Redesigning a two-helix minibinder against a Terriglobus saanensis protein kinase

The target is a protein kinase from the bacterium Terriglobus saanensis; the sequence used here may be only one domain of it.

Target sequence: MLLSGDSIAVLPFLDLTDKMSEEPFADGMTEELIDKLSGVPGLKVPGATSSFYFKGKRIAIADIAKTLGVSYVPDGSVRKSGLMLRVVARLIRADNGYVVWSETYDRPFQDKIWVQDDIASEVTKALRRGVVGSRSEQGK

Starting binder sequence: MARRFRRILRKILRQFRRQLRRLLLRFRALQRARGGGPDYDNAREQLIKEFRYYLDYFKESFEQFKRKLKKYKKKKKKKKRRRRR

Computed backbone of the complex, before any changes:
């Protein structure tokens, strides 16, 4: 793998709902994604305490990545549309600041902890293909 | 399946404990800041509102967990009855 041993710091997901009423859900998304990514062999993931240190602070992503010693910074946001939660997850390369992956997940407003678990699993699968999916092993 | 329910319960509790501790530390930081007047009062009110939102969120999460567990046990019991000979 060209990028094996990659390091990822999950930034706190932003609550972008009208009344900012889903901040606990957004925080839960952050925690679940850290938990899932920490289970990926060969991936270095700073813990939730380090990630939540940056919640609410206006610090450039490049500086956050430098402070935490990571090459990638997933982040995201949570919005409401009627009875649906809309979660956007992004992957940002620290060295150039470009968004190299983004996906939107729409789920029913019910059973939020299960929704967090489901979305975090989907994001983790997608990131494994994008981050560690460099093809030094094409001949497999 | 019972392993998934135990895992989800642990996640609810872990999220609750972590976020409550974070809010408590913010409250302590606010109390140590020697600010007064409207800015301090507004910050204190917002922190109390956040505590309420987190408590309501976790109360609802726990109730949803209990409802799904009850449905799972009922469905499992009914399926067992249908397969008896």
């Amino acid at each position: 793998m060209l990028l094996s041993g990659d390091s990822i710091a999950v930034l706190p997901f932003l609550d972008l709902t009208d009344k900012m009423s889903e901040e606990p859900f957004a925080d839960g998304m952050t925690e679940e994604l850290i938990d899932k990514l920490s289970g990926v062999p060969g991936l270095k993931v700073p813990g939730a305490t380090s990630s939540f240190y940056f919640k609410g602070k206006r610090i450039a992503i490049a500086d956050i990545a430098k402070t935490l010693g990571v090459s990638y910074v997933p982040d995201g946001s949570v919005r409401k549309s009627g009875l649906m939660l809309r979660v956007v997850a992004r992957l940002i390369r620290a060295d150039n600041g470009y968004v190299v992956w983004s996906e939107t997940y729409d789920r029913p407003f019910q059973d939020k902890i299960w929704v967090q678990d489901d979305i975090a699993s989907e994001v983790t699968k997608a990131l494994r293909r994008g981050v560690v999916g460099s093809r030094s092993e094409q001949g497999k | 399946m019972a392993r998934r329910f135990r895992r989800i319960l642990r996640k609810i509790l872990r999220q609750f404990r972590r976020q409550l501790r974070r809010l408590l530390l913010r409250f302590r930081a606010l109390q140590r800041a020697r600010g007064g007047g409207p800015d301090y009062d507004n910050a204190r009110e917002q922190l109390i509102k956040e505590f309420r939102y987190y408590l309501d969120y976790f109360k609802e999460s726990f109730e949803q967990f209990k409802r799904k567990l009850k449905k799972y046990k009922k469905k499992k019991k009914k399926k067992k009855r249908r397969r008896r000979r």

The site on the target mixes acid and grease. Its acidic residues are Glu23, Asp27, Glu31, Glu32, Asp35, Asp111, Asp117 and Asp118. Among them lie Pro24, Phe25, Phe52, Ile113 and Trp114, with Lys36, Lys55 and Lys112 adding some positive charge. The binder, an 85-residue minibinder, meets this surface with two helices. Helix 1 contributes residues 4 to 22, and helix 2 contributes residues 50 to 68. Structures and outcomes alike are computed, not measured: each effect is inferred by comparing a structure prediction model's interface scores for the binder with and without the change. Whether any of these designs really binds is unknown. Each step below is compared with the template, meaning the best design so far.

The first step makes two changes, Phe5Leu and Tyr57Glu. Binder Phe5, near the start of helix 1, packs against target Trp114. Binder Tyr57, in the middle of helix 2, lies against target Pro24, Phe25, Lys112 and Ile113 and hydrogen-bonds to Gln116. The complex formed by the target and the binder bearing both changes is likely much looser than with the template, which stays as it is. Neither new side chain is placed with confidence, so there are no new contacts to read. A plausible reason is that a charged glutamate suits the greasy surroundings of position 57 poorly.

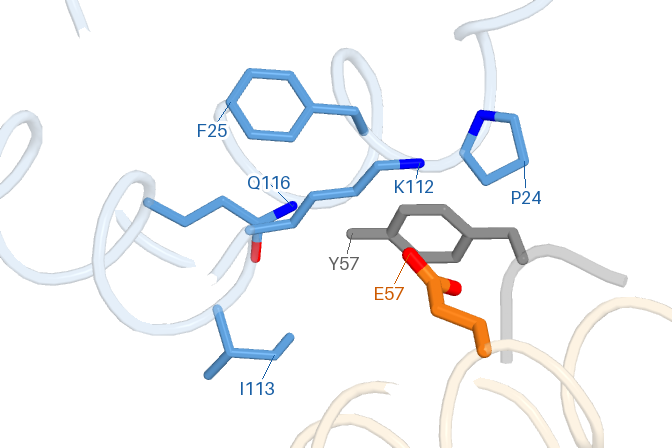
Binder Tyr57Glu near target Pro24, Phe25, Lys112, Ile113 and Gln116, with the old side chain in gray, the new one in orange and the target's residues in blue. Throughout, dashed lines are the polar contacts of just the one model drawn; some don't hold up in repeat predictions, and the text doesn't count them.

The next step is a single change, Gln64Glu, toward the end of helix 2. Binder Gln64 hydrogen-bonds to the backbone of target Asp111 and Lys112. Gln64Glu is predicted to improve binding, and Glu64 joins the template. The new side chain keeps the hydrogen bond to the backbone of Lys112 and packs on Asp111, although the two acids carry like charges. The contacts therefore do not explain the predicted gain.

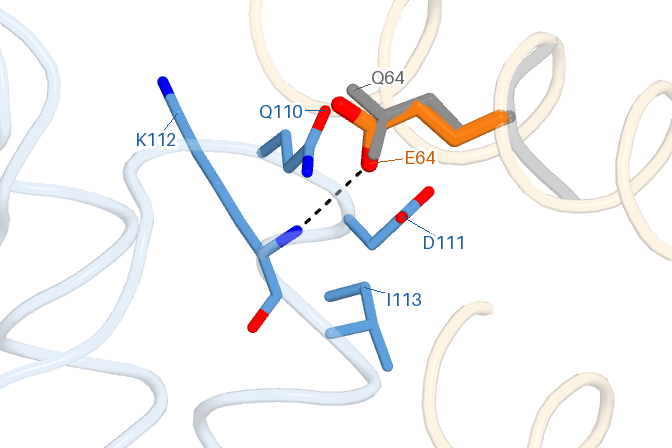
Binder Gln64Glu beside target Gln110, Asp111, Lys112 and Ile113.

Now Lys68Leu, one turn further along helix 2. Binder Lys68 packs on target Asp111 and Trp114 and forms a salt bridge with Asp111. With Lys68Leu, the binder may well bind the target less avidly, so Lys68 stays. Leu68 has no steady contact with the target, the pose shifts, and binder Arg4, Phe5 and Ile8 all lose their packing on Trp114. The likely reason is charge: leucine cannot pair with Asp111.

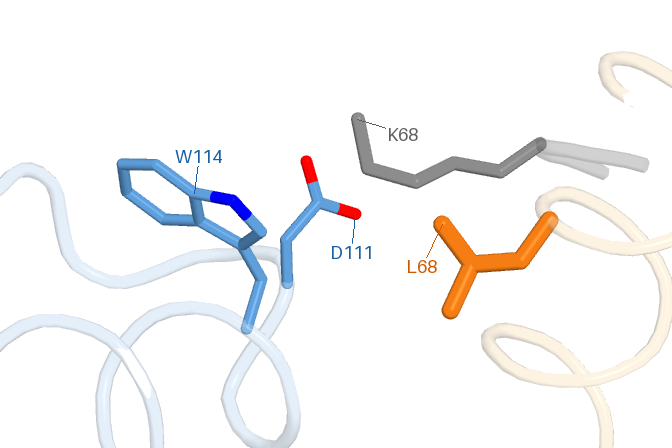
Binder Lys68Leu at target Asp111 and Trp114.

This step pairs Phe5Leu with Gln15Leu. Binder Phe5 packs on target Trp114. Binder Gln15, midway along helix 1, packs on Gly28 and hydrogen-bonds to Glu32 and Gln116. Versus the template, the double variant is probably by far the weaker binder, and neither change is kept. Leu5 still packs on Trp114. Leu15 packs on Gly28 and Glu31 but loses both hydrogen bonds, which a leucine side chain cannot make; that is the likelier cost.

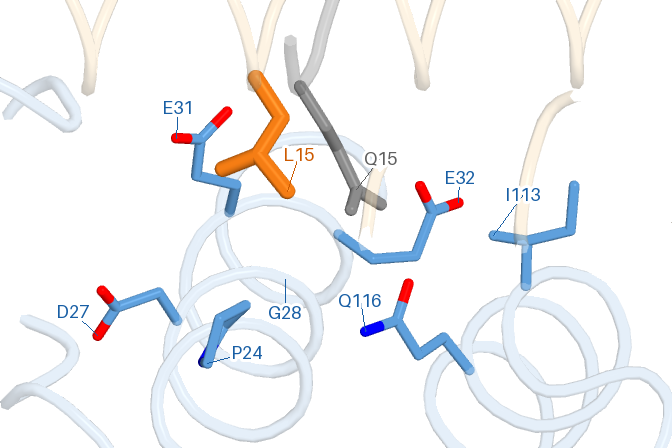
Binder Gln15Leu among target Pro24, Asp27, Gly28, Glu31, Glu32, Ile113 and Gln116.

Phe5Ile and Arg22His come next, together. Binder Phe5 again sits on target Trp114, while binder Arg22, at the far end of the helix 1 contact surface, forms a salt bridge with Glu31 and packs on Phe52. If both are introduced, the verdict for binding will probably be a large impairment, and the template is unchanged. Neither new side chain has a reliable position. Histidine is mostly uncharged at neutral pH, so a weaker pull on the nearby acids is one possible reason.

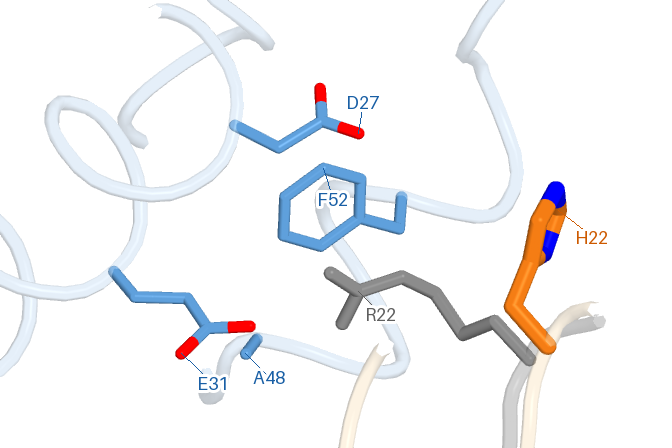
Binder Arg22His near target Asp27, Glu31, Ala48 and Phe52.

Next, Phe5Met is combined with Glu64Arg. Binder Phe5 packs on target Trp114; binder Glu64 packs on Asp111, despite the like charge, and hydrogen-bonds to the backbone of Lys112. The double variant binds the target worse, probably, and the template keeps Phe5 and Glu64. Arg64 gains a salt bridge with Asp111 and packs on Gln110, while Met5 loses its steady contact with Trp114. The new salt bridge evidently does not rescue the pair, and the contacts do not settle which change costs more.

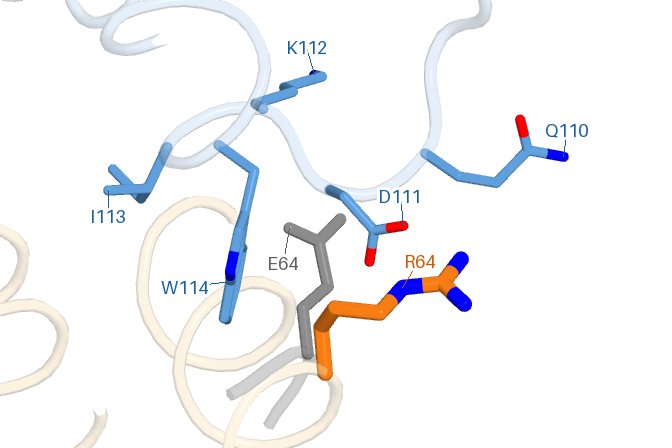
Binder Glu64Arg beside target Gln110, Asp111, Lys112, Ile113 and Trp114.

Phe5His and Gln19Gly follow. Binder Phe5 packs on target Trp114. Binder Gln19, in the later part of helix 1, packs on Asp27 and hydrogen-bonds to the backbone of Pro24. The complex formed by the target and the binder bearing both changes is likely looser than with the template, so both are dropped. His5 makes only slight contact with Trp114, and Gly19 makes none that lasts. Glycine has no side chain with which to replace what Gln19 did, though His5 may share the blame.

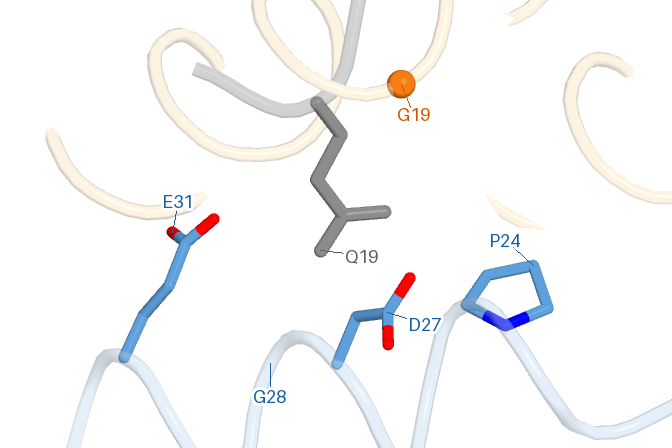
Binder Gln19Gly near target Pro24, Asp27, Gly28 and Glu31.

This step changes helix 2 twice, with Tyr54Gln and Ser61Phe. Binder Tyr54 packs on target Glu23 and Pro24 and hydrogen-bonds to Asp27. Binder Ser61 packs on Ile113. Together, Tyr54Gln and Ser61Phe are predicted to impair binding badly, and the template stands. Gln54 only grazes Pro24, whereas Phe61 packs on both Lys112 and Ile113. Losing the aromatic ring at position 54 is the more likely cause, but the two changes are not separated.

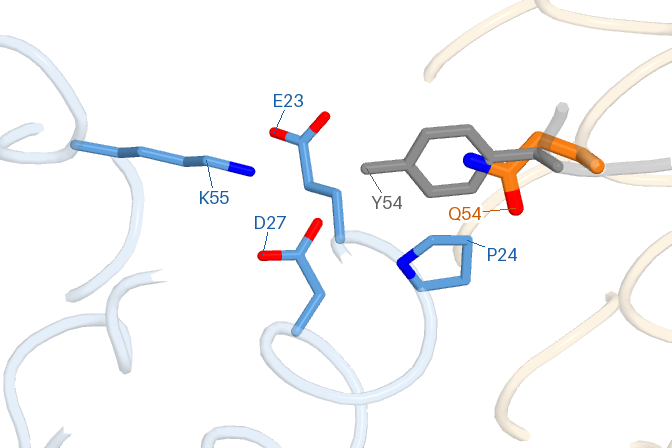
Binder Tyr54Gln at target Glu23, Pro24, Asp27 and Lys55.

Arg22Phe is now joined by Tyr57Trp. Binder Arg22 has its salt bridge with target Glu31 and its packing on Phe52; binder Tyr57 packs on Pro24, Phe25, Lys112 and Ile113 and hydrogen-bonds to Gln116. With both changes, the binder may well bind the target far less avidly, and neither is carried forward. Phe22 finds no steady contact. Trp57 keeps Pro24, Lys112 and Ile113 but loses Phe25 and Gln116. Lost charge at position 22 is a reasonable suspect, without clearing Trp57.

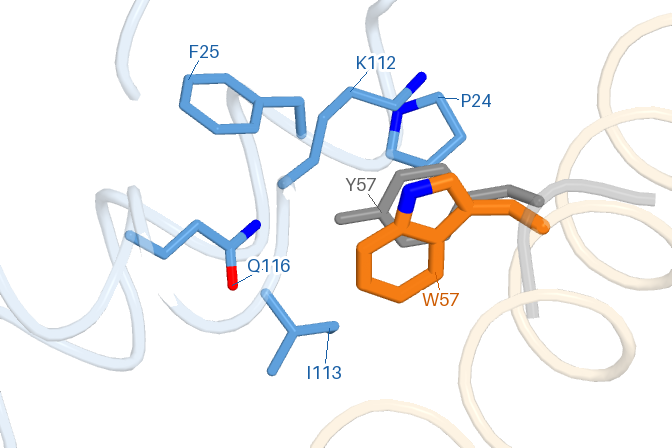
Binder Tyr57Trp against target Pro24, Phe25, Lys112, Ile113 and Gln116.

Phe5Leu is now tried alone. Binder Phe5 packs on target Trp114. Versus the template, the Phe5Leu variant is probably an equally good binder; the template keeps Phe5. Leu5 also packs on Trp114, which suggests that leucine is greasy enough to stand in for phenylalanine here. This result also makes Phe5Leu an unlikely culprit in its two earlier pairings, pointing instead to Tyr57Glu and Gln15Leu.

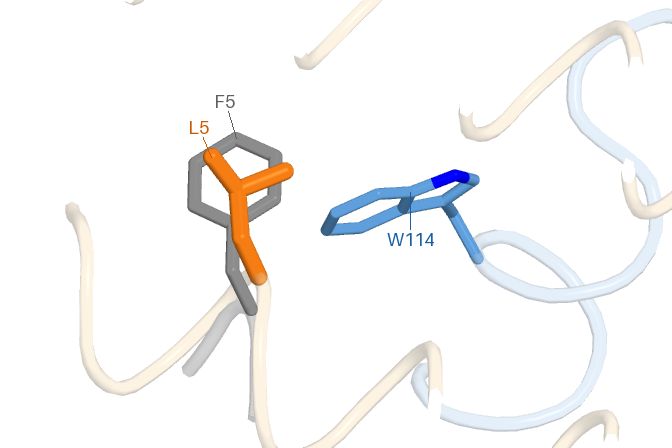
Binder Phe5Leu on target Trp114.

Arg4Trp and Gln19Arg are the next pair. Binder Arg4, at the start of helix 1, packs on target Trp114 and forms a salt bridge with Asp118. Binder Gln19 packs on Asp27 and hydrogen-bonds to the backbone of Pro24. If both are introduced, the verdict for binding will probably be a large impairment, so both are discarded. Trp4 still packs on Trp114 but has no charge to offer Asp118. Arg19 gains a salt bridge with Glu31, making the lost charge at position 4 the likelier problem, though not a proven one.

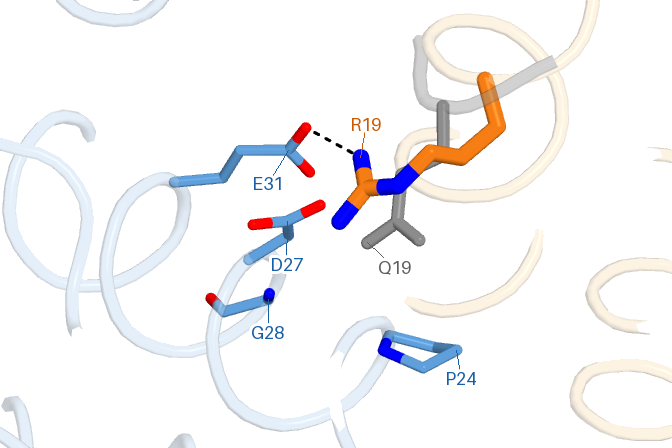
Binder Gln19Arg near target Pro24, Asp27, Gly28 and Glu31.

Ser61Glu is tested by itself. Binder Ser61, on helix 2, packs on target Ile113. The Ser61Glu variant binds the target about equally, probably, and the template keeps Ser61. Glu61 touches Lys112 and Ile113 only lightly, and binder Tyr57 loses its packing on Ile113 and its hydrogen bond to Gln116. Those losses would suggest a penalty; the attraction between Glu61 and Lys112 may offset them.

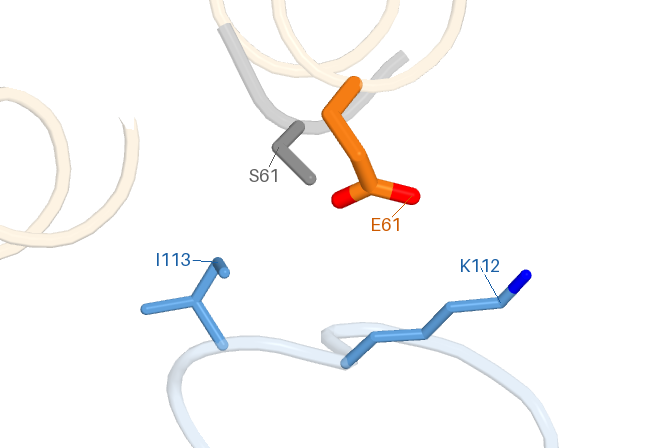
Binder Ser61Glu near target Lys112 and Ile113.

Ile8Val is combined with a second try of Tyr57Trp. Binder Ile8, in the first half of helix 1, packs on target Ile113, Trp114 and Asp117. Binder Tyr57 makes its usual contacts with Pro24, Phe25, Lys112, Ile113 and Gln116. The complex formed by the target and the binder bearing both changes is likely much looser than with the template, which is retained. Val8, a smaller side chain, reaches only Trp114. Trp57 keeps all its packing and swaps its hydrogen bond from Gln116 to Glu22, so its contacts reveal no clear fault. Valine's smaller size may explain part of the loss.

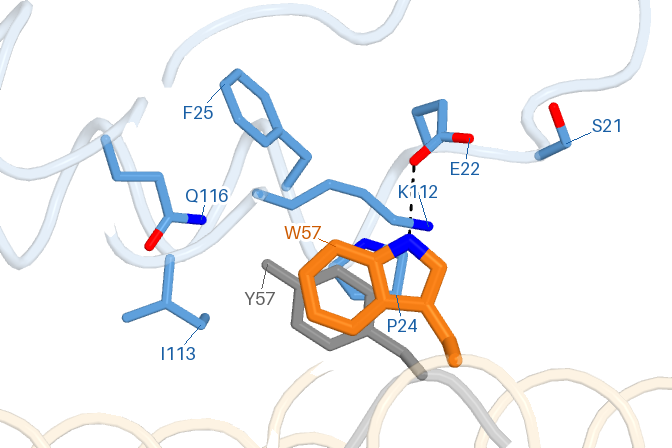
Binder Tyr57Trp near target Ser21, Glu22, Pro24, Phe25, Lys112, Ile113 and Gln116.

Lys11Ile and Tyr57Phe come together. Binder Lys11, on helix 1, packs on target Glu32 and Asp117 and forms salt bridges with both, but lies close to the like charge of Lys36. Binder Tyr57 packs on Pro24, Phe25, Lys112 and Ile113 and hydrogen-bonds to Gln116. The pair is predicted to improve binding, and the template now carries Ile11 and Phe57. Ile11 packs on Glu32, Ile113 and Asp117; Phe57 keeps all of the tyrosine's packing without its hydrogen bond. Greasy side chains probably suit these two places beside Ile113, but the share due to each change is unknown.

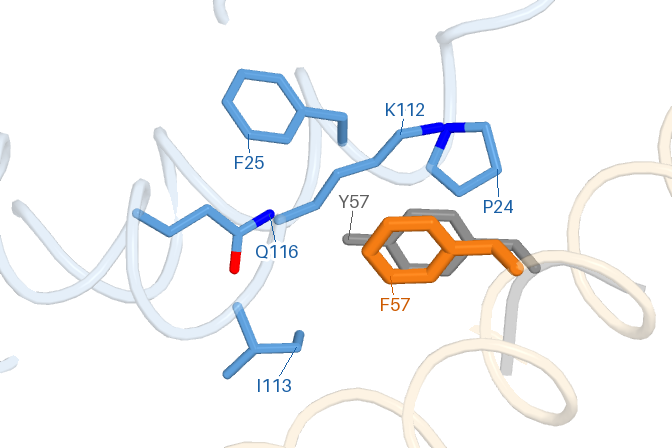
Binder Tyr57Phe against target Pro24, Phe25, Lys112, Ile113 and Gln116.

Gln15Glu and Lys68Gln are introduced next. Binder Gln15 packs on target Gly28 and hydrogen-bonds to Glu32 and Gln116. Binder Lys68 packs on Trp114 and forms a salt bridge with Asp111. With both changes, the binder may well bind the target far less avidly, and the template does not move. The pose shifts: Glu15 barely reaches Gln116, Gln68 retains only the Trp114 packing, and binder Arg4 loses its salt bridges. One change adds negative charge near acidic residues and the other removes positive charge, a likely reason for the drop.

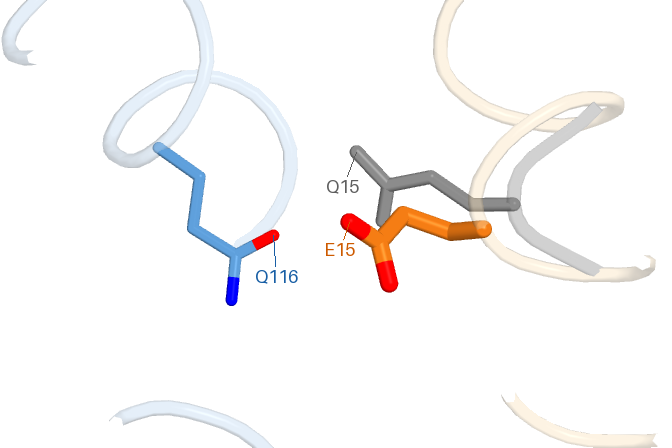
Binder Gln15Glu near target Gln116, with the old binder laid onto the new pose.

Arg18His and Tyr53Arg form another pair. Binder Arg18, on helix 1, packs on target Glu31 and forms a salt bridge with Asp35. Binder Tyr53, on helix 2, packs on Ser21. Versus the template, the double variant is probably the stronger binder, so His18 and Arg53 are carried forward. His18 hydrogen-bonds to Glu31 and packs on Glu31 and Phe52, while Arg53 forms a salt bridge with Glu23. The added positive charge beside Glu23 is one likely contribution, but the pair cannot be divided.

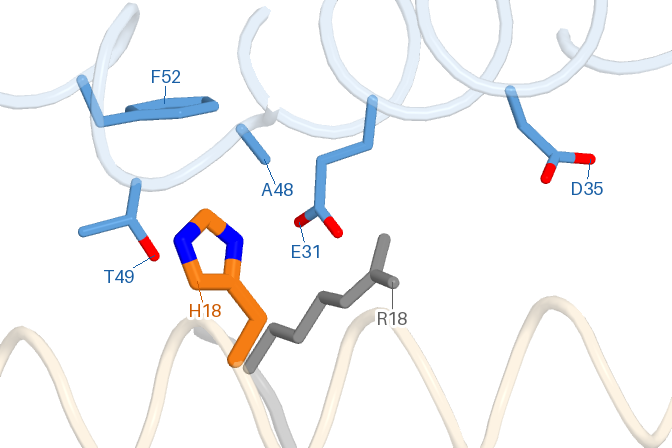
Binder Arg18His near target Glu31, Asp35, Ala48, Thr49 and Phe52.

Ile8Asn now comes with Ile11Arg. Binder Ile8 packs on target Ile113, Trp114 and Asp117, and binder Ile11 packs on Glu32, Ile113 and Asp117. If both are introduced, the verdict for binding will probably be a large impairment, and both isoleucines stay. Asn8 holds only Trp114. Arg11 keeps its predecessor's packing and adds a salt bridge with Glu32. The polar asparagine therefore looks like the heavier cost, though the contacts cannot exclude a penalty from Arg11.

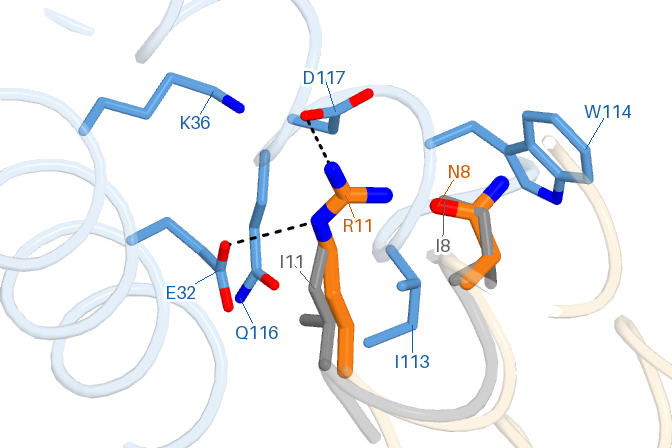
Binder Ile8Asn and Ile11Arg near target Glu32, Lys36, Ile113, Trp114, Gln116 and Asp117.

Arg4Gln is joined to Phe57Leu in this step. Binder Arg4 packs on target Trp114 and forms salt bridges with Asp117 and Asp118. Binder Phe57 packs on Pro24, Phe25, Lys112 and Ile113. The double variant binds the target far worse, probably, and neither change enters the template. Gln4 scarcely meets Trp114 and has no charge for the two aspartates; Leu57 keeps only Pro24. Lost charge and a lost aromatic ring are both plausible causes.

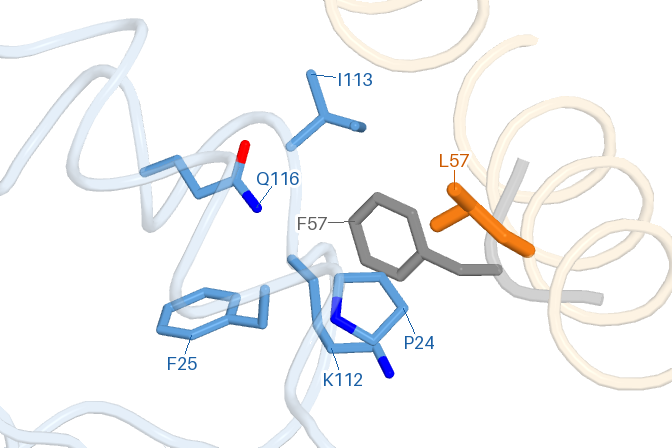
Binder Phe57Leu near target Pro24, Phe25, Lys112, Ile113 and Gln116.

The overall best design is therefore the start plus Gln64Glu, Lys11Ile, Tyr57Phe, Arg18His and Tyr53Arg. It is predicted to bind far better than the start.

Final binder sequence: MARRFRRILRIILRQFRHQLRRLLLRFRALQRARGGGPDYDNAREQLIKEFRRYLDFFKESFEEFKRKLKKYKKKKKKKKRRRRR

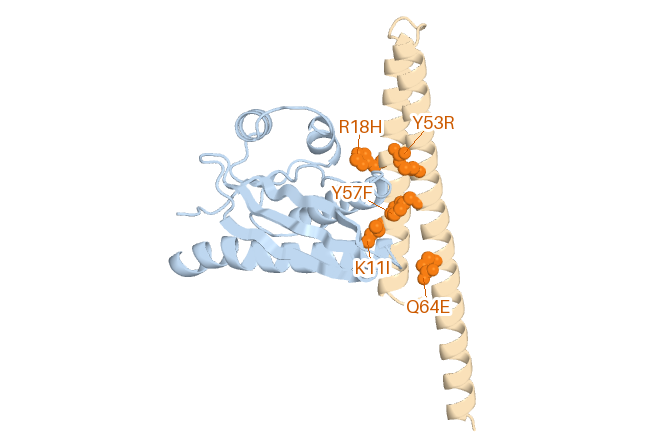
The whole final complex, with the target in pale blue, the binder in pale orange and the side chains that differ from the start as orange spheres.

For this target, the predictions favor a binder that places grease and positive charge in separate, well-matched spots. On helix 2, position 57 seems to want a single aromatic ring over target Pro24, Phe25, Lys112 and Ile113. Phenylalanine and tyrosine both serve, while glutamate, tryptophan and leucine all appear in much weaker variants, each alongside another change. Position 54 seems to want its tyrosine, though the evidence comes from one pair. Lysine at position 68 is better supported: losing it alone is predicted to hurt, and its partner is Asp111. Position 64 favors glutamate over glutamine for reasons the contacts do not show, and the one arginine tried there came in a weaker pair. Arginine at position 53, facing Glu23, arrived with histidine at position 18, and only the pair is known to be favored.

On helix 1, arginine at positions 4 and 22 appears worth keeping for the acidic residues around it, although every replacement was paired. Position 8 seems to want isoleucine's full greasy bulk, and position 11 accepts isoleucine well. Position 15 favors glutamine, which can hydrogen-bond to Glu32 and Gln116; leucine is a poor substitute, and glutamate looks doubtful. Positions 5 and 61 are more forgiving, since Phe5Leu and Ser61Glu each make no predicted difference alone. What to avoid, on this evidence, is giving up the positive charge at positions 4, 22 and 68, or putting polar or charged groups at positions 8 and 57. A new salt bridge is no guarantee either: arginines at positions 11, 19 and 64 each gain one in variants that are still predicted to be weaker.